# A nanobody against a bacterial SCP2 domain

How can one binder cover both oily helices and a strand with polar backbone groups? Hydrocarbon surfaces reward close packing, while a buried backbone needs hydrogen-bond partners to replace water. That was the problem posed by this site on a bacterial SCP2 domain-containing protein.

The target sequence: MAEVKVKEGEELNGLGVILKETMDKNLQDPGKYRAVEKLNASVVIRETSSRVAVTLHFRRGEIEIQNDAIERPTAYQEAGFENLAYISSGQLSPTWALLTGKMRVRGNLLTLLKISRIMVLKG

The starting nanobody: QLQLVESGGGLVQAGGSMRLSCAASGFTSNGLTGWHRQAPGKQRELVAKIFGSYTEYDDSVKGRFTISRDNTKNTVYLQMNSLKVEDTAVYYCAALVRFGVYWTAYWGQGTQVTVSS

Every interface here was built by computer and every effect on binding was predicted from those models, not measured. Numbering runs sequentially along each chain, without an antibody scheme.

At the start, the nanobody's framework and all three CDR loops lay against the target's helices, and CDR3 also ran along the neighbouring strand. Each step made replacements in the working design, the best nanobody up to that point, and was compared with it.

## 1. Trp103His

The binder's Trp103 paired its backbone with that of target Val105, packed against Val105 and Leu109, and hydrogen-bonded to the Gly107 backbone. With histidine there, predicted binding was weaker. No reliable pose emerged, but the smaller, more polar ring probably covered this patch less well.

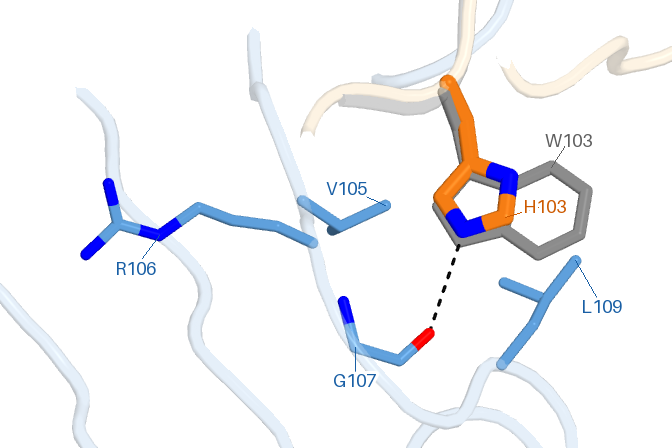
Trp103His beside target Val105, Gly107 and Leu109, with the old side chain gray, the new one orange and target residues blue. In every panel, a dashed line is a polar contact in that particular model; the text counts only contacts that most of the models share.

## 2. Leu96Ala

Leu96, in CDR3, sat among three target leucines, Leu98, Leu99 and Leu109. Alanine ranked far lower. The complex could not be modelled confidently, though a lone methyl group would plausibly leave a hole in that cluster.

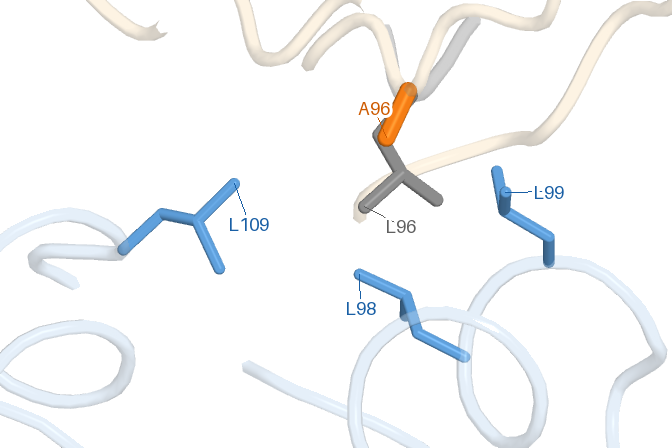
Leu96Ala with target Leu98, Leu99 and Leu109.

## 3. Arg98Tyr/Trp103Val

In CDR3, Arg98 only grazed target Gly107, whereas Trp103 engaged Val105, Gly107 and Leu109. Replacing both was predicted to be severely damaging. The pose became uncertain. Losing the large indole ring was a likely cause, but the two effects were not separated.

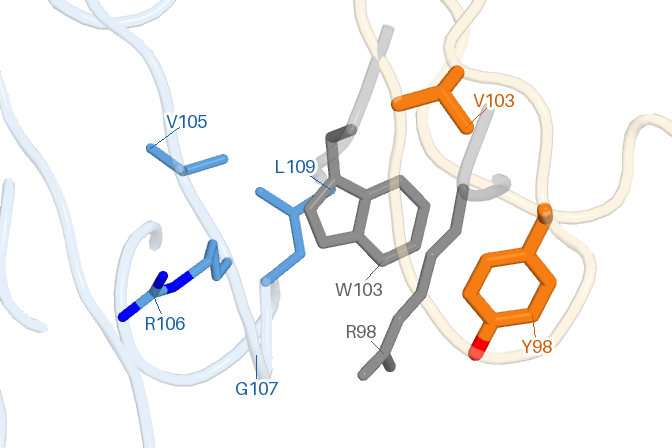
Arg98Tyr/Trp103Val laid onto the earlier pose, near target Val105, Gly107 and Leu109.

## 4. Val101Pro/Tyr102Phe

The binder's Val101 rested on target Arg106, while its neighbour Tyr102 touched Arg104 and Arg106 and hydrogen-bonded to the latter. Predicted binding became much weaker after this double replacement. No dependable pose remained. Proline may have distorted the loop, and phenylalanine lacked the tyrosine hydroxyl; either could have mattered.

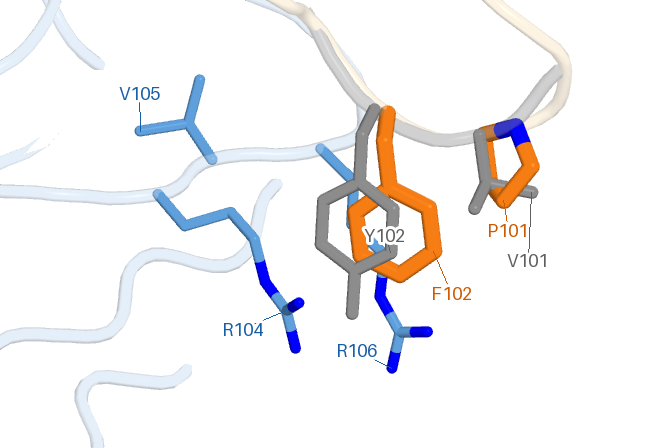
Val101Pro/Tyr102Phe with target Arg104, Val105 and Arg106.

## 5. Tyr102Trp

Here the same tyrosine, lying against the two target arginines, gave way to tryptophan. The variant ranked higher and became the working design.

Trp102 lost the hydrogen bond but packed on target Tyr76 and Val105 as well as both arginines. Elsewhere, binder Arg98 gained a hydrogen bond to the target's Gly107 backbone, and binder Trp103 gained contact with Arg106. The broader ring, well suited to lying against arginine, apparently more than repaid the lost bond.

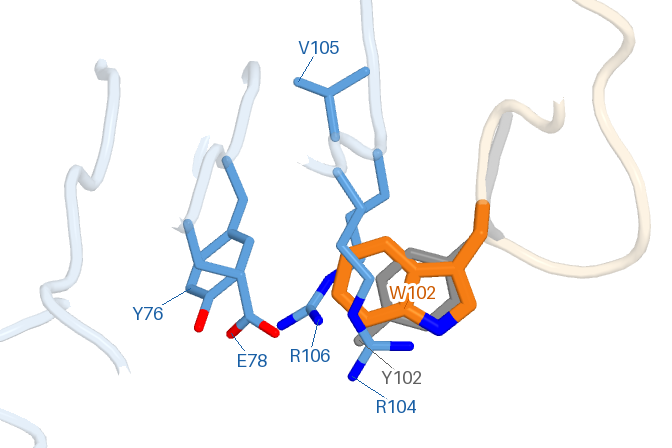
Tyr102Trp with target Tyr76, Glu78, Arg104, Val105 and Arg106.

## 6. Leu96Ile/Trp103Phe

Two conservative replacements came next, at binder positions that both touched target Leu109. Together they weakened predicted binding. Ile96 kept target Leu98 and Leu99 but missed Leu109. Phe103 preserved the packing and backbone pairing, yet neither it nor binder Arg98 now bonded to target Gly107. Altered branching and the missing indole NH could each have contributed.

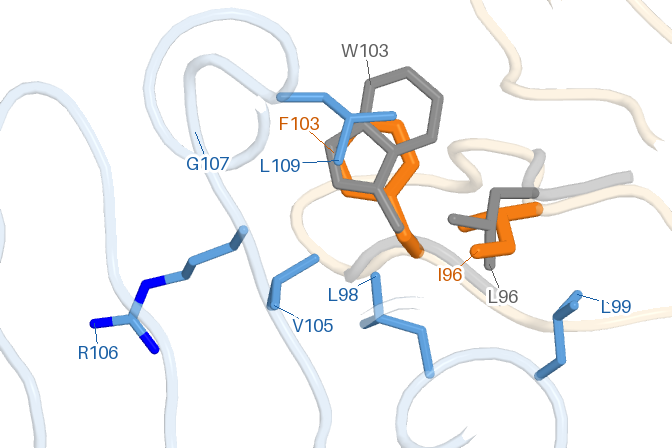
Leu96Ile/Trp103Phe with target Leu98, Leu99, Val105, Gly107 and Leu109.

## 7. Leu96Trp/Trp103Pro

This step enlarged binder Leu96, within the target's leucine cluster, and put proline where Trp103 had paired with target Val105. The result ranked far below the working design. It had no trustworthy pose. Proline lacks a backbone NH to donate, and tryptophan may have crowded the leucines.

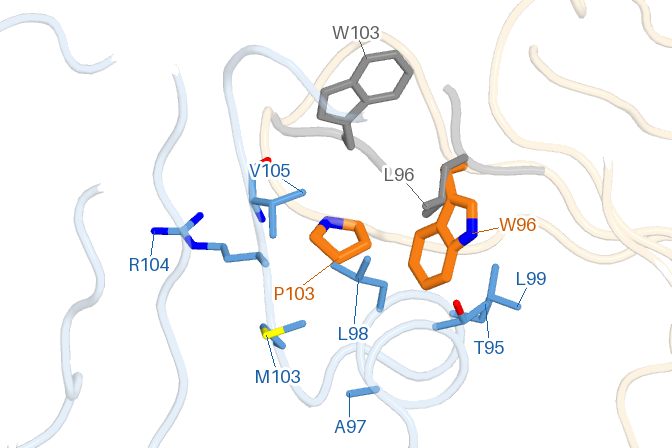
Leu96Trp/Trp103Pro laid onto the earlier pose, near target Leu98, Leu99 and Val105.

## 8. Val101Glu

Glutamate replaced the CDR3 valine that leaned on target Arg106. The change was predicted to be tolerated, ranking about the same, and valine stayed. Glu101 still packed on the arginine. Opposite charges brought no evident benefit, perhaps because water competed for both.

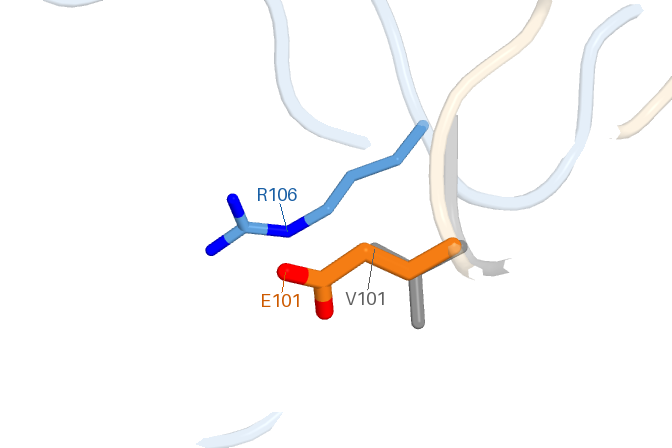
Val101Glu beside target Arg106.

## 9. Phe99Arg

Phe99, although in CDR3, had no lasting contact with the target. Arginine there was predicted to be advantageous, and it joined Trp102 in the working design. Arg99 found no steady partner either, so the contacts did not explain the gain.

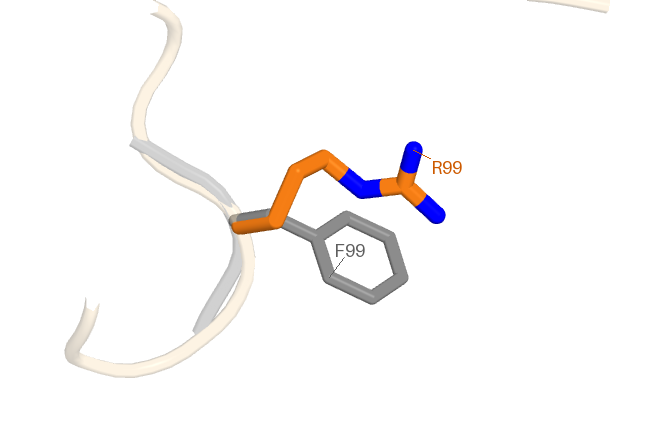
Phe99Arg, with no target residue close enough to be drawn.

## 10. Trp103Met

The binder's Trp103, now touching target Val105, Arg106, Gly107 and Leu109, was exchanged for methionine. Predicted binding was far weaker. Met103 retained only the backbone pairing and packing with Val105, and binder Leu96 lost target Leu109. A flexible hydrophobic chain seemingly could not stand in for a flat ring carrying a hydrogen-bond donor.

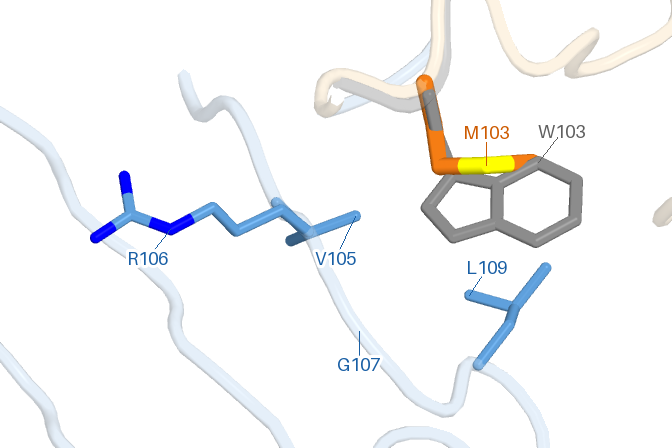
Trp103Met with target Val105, Arg106, Gly107 and Leu109.

## 11. Phe51Ser/Trp103Leu

Phe51, in CDR2, covered target Leu109, Leu110 and Leu113, while binder Trp103 bridged the strand and Leu109. Serine and leucine in their places ranked much lower. The binder could not be placed with confidence. Both replacements presumably removed hydrophobic cover around Leu109, although their shares of the loss were unknown.

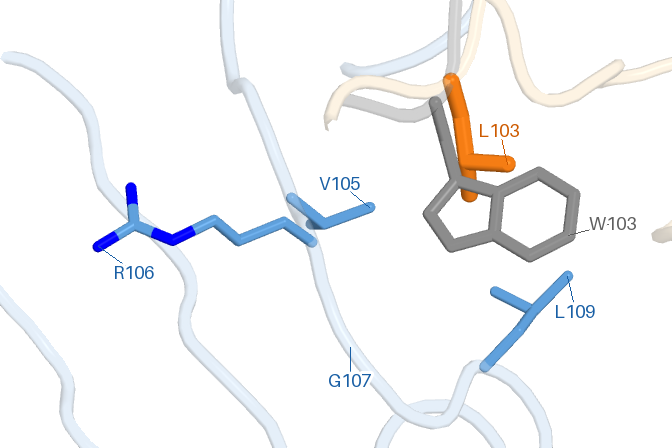
Trp103Leu with target Val105, Arg106, Gly107 and Leu109.

## 12. Trp102Phe

The binder's Trp102 stretched from target Arg104, Val105 and Arg106 across to Tyr76. Shrinking it to phenylalanine was predicted to be highly damaging. Phe102 kept the first three contacts but fell short of Tyr76. It offered neither tryptophan's reach nor tyrosine's hydroxyl, which may explain the cost.

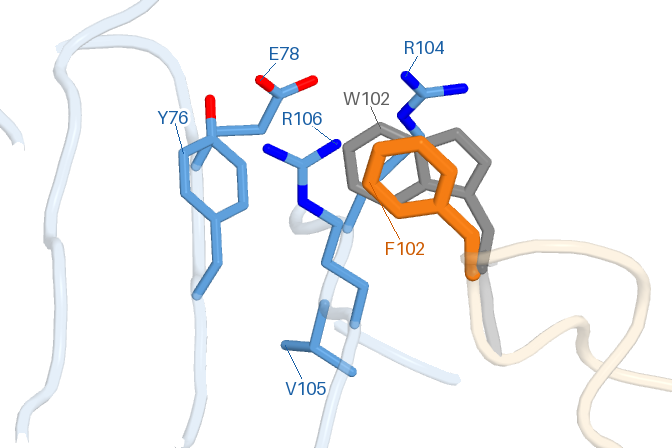
Trp102Phe with target Tyr76, Glu78, Arg104, Val105 and Arg106.

## 13. Trp103Pro

Proline alone now replaced binder Trp103, the backbone partner of target Val105. Predicted binding weakened sharply. No convincing pose was obtained, but removing both the indole and the backbone NH probably undid the grip on the strand. Unlike step 7, this isolated the effect of proline.

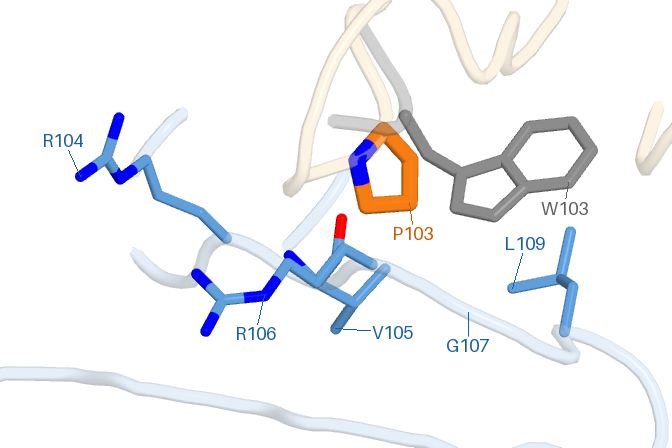
Trp103Pro laid onto the earlier pose, near target Val105, Arg106, Gly107 and Leu109.

## 14. Ala95Leu/Val101Trp

Two CDR3 residues grew: Ala95, which just brushed target Leu99, and Val101, which rested on target Arg106. The pair ranked lower. Leu95 made no persistent contact, and Trp101 only skimmed target Val105, Arg106 and Gly107. Although binder Tyr54 picked up contact with target Leu110, the added bulk apparently found nowhere useful to settle.

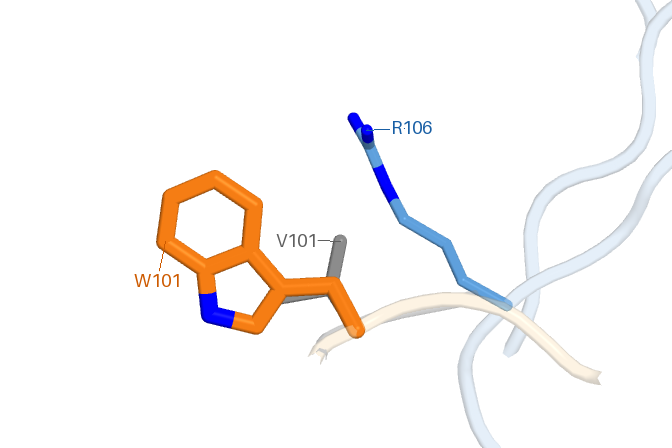
Val101Trp beside target Arg106.

## 15. Leu96Tyr/Trp103Val

Tyrosine took the place of binder Leu96 among the target's leucines, and valine that of Trp103 against the strand. Much weaker predicted binding followed. With the pose unresolved, the cause was uncertain: a bulky phenol may have fitted the cluster poorly, while valine could supply little of the indole's surface.

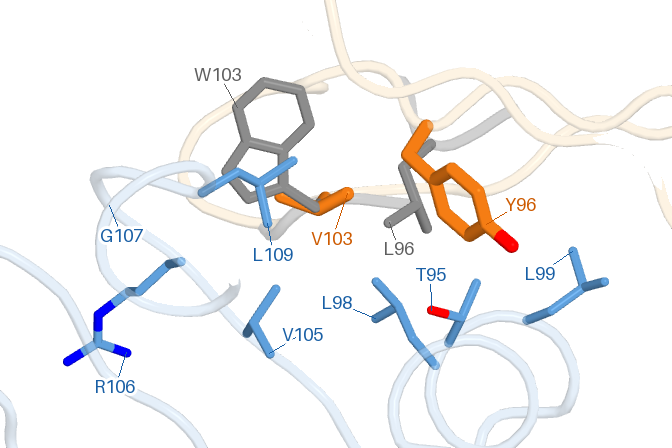
Leu96Tyr/Trp103Val with target Leu98, Leu99, Val105, Gly107 and Leu109.

## 16. Ser29Leu/Phe51Leu

Ser29, in CDR1, had no regular target partner, and Phe51, in CDR2, lay on target Leu109, Leu110 and Leu113. With leucine at both positions, predicted binding was stronger, and both replacements were kept. Leu51 touched the same three leucines, while Leu29 still made no steady contact. An aliphatic side chain may have nested better at position 51, but the contacts did not account for the gain, and neither replacement was tested alone.

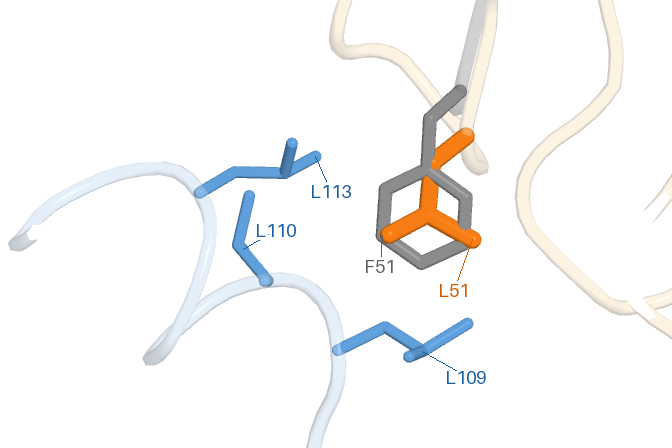
Phe51Leu with target Leu109, Leu110 and Leu113.

## What this target wants from a binder

The best design overall carried Ser29Leu/Phe51Leu/Phe99Arg/Tyr102Trp. It ranked far higher than the start, and its interface was modelled with confidence.

Its sequence: QLQLVESGGGLVQAGGSMRLSCAASGFTLNGLTGWHRQAPGKQRELVAKILGSYTEYDDSVKGRFTISRDNTKNTVYLQMNSLKVEDTAVYYCAALVRRGVWWTAYWGQGTQVTVSS

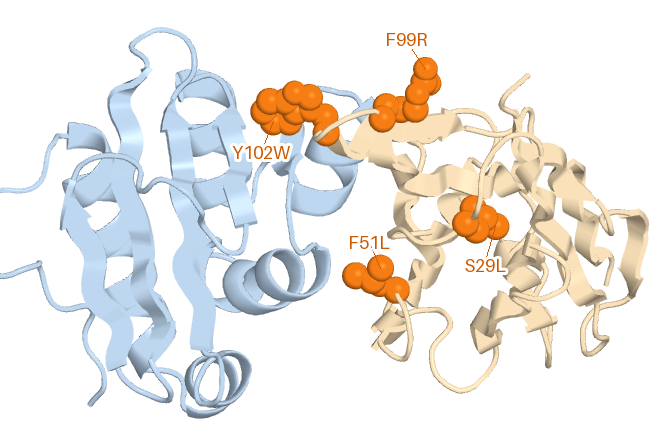
The whole final complex, with the target pale blue, the binder pale orange and the side chains that differ from the start as orange spheres.

Along the target's strand, the predictions favored two adjacent binder tryptophans. Trp102 spanned the arginines and reached target Tyr76 and, in the final model, Glu78. Trp103 combined backbone pairing, broad packing and a hydrogen bond to target Gly107, and every variant without it ranked lower. Binder position 101 was more forgiving, accepting valine or glutamate.

Against the helical leucines, the predictions favored medium-sized hydrophobic side chains: leucine at binder position 96 and, in combination with Leu29, at 51. The framework's His36, Arg44 and Trp107 covered target Trp96, and binder Lys49 hydrogen-bonded to target Thr95, though none of these was varied. Arginine was preferred to phenylalanine at binder position 99, despite making no steady contact.

The models argued against proline or any of the smaller side chains tried at 103, phenylalanine at 102 and alanine at 96. Extra bulk at 95, 96 or 101 also looked unpromising, although it was tested only in pairs. Above all, they favored leucines fitted against the helices and broad indole rings along the strand, with the backbone pairing left intact.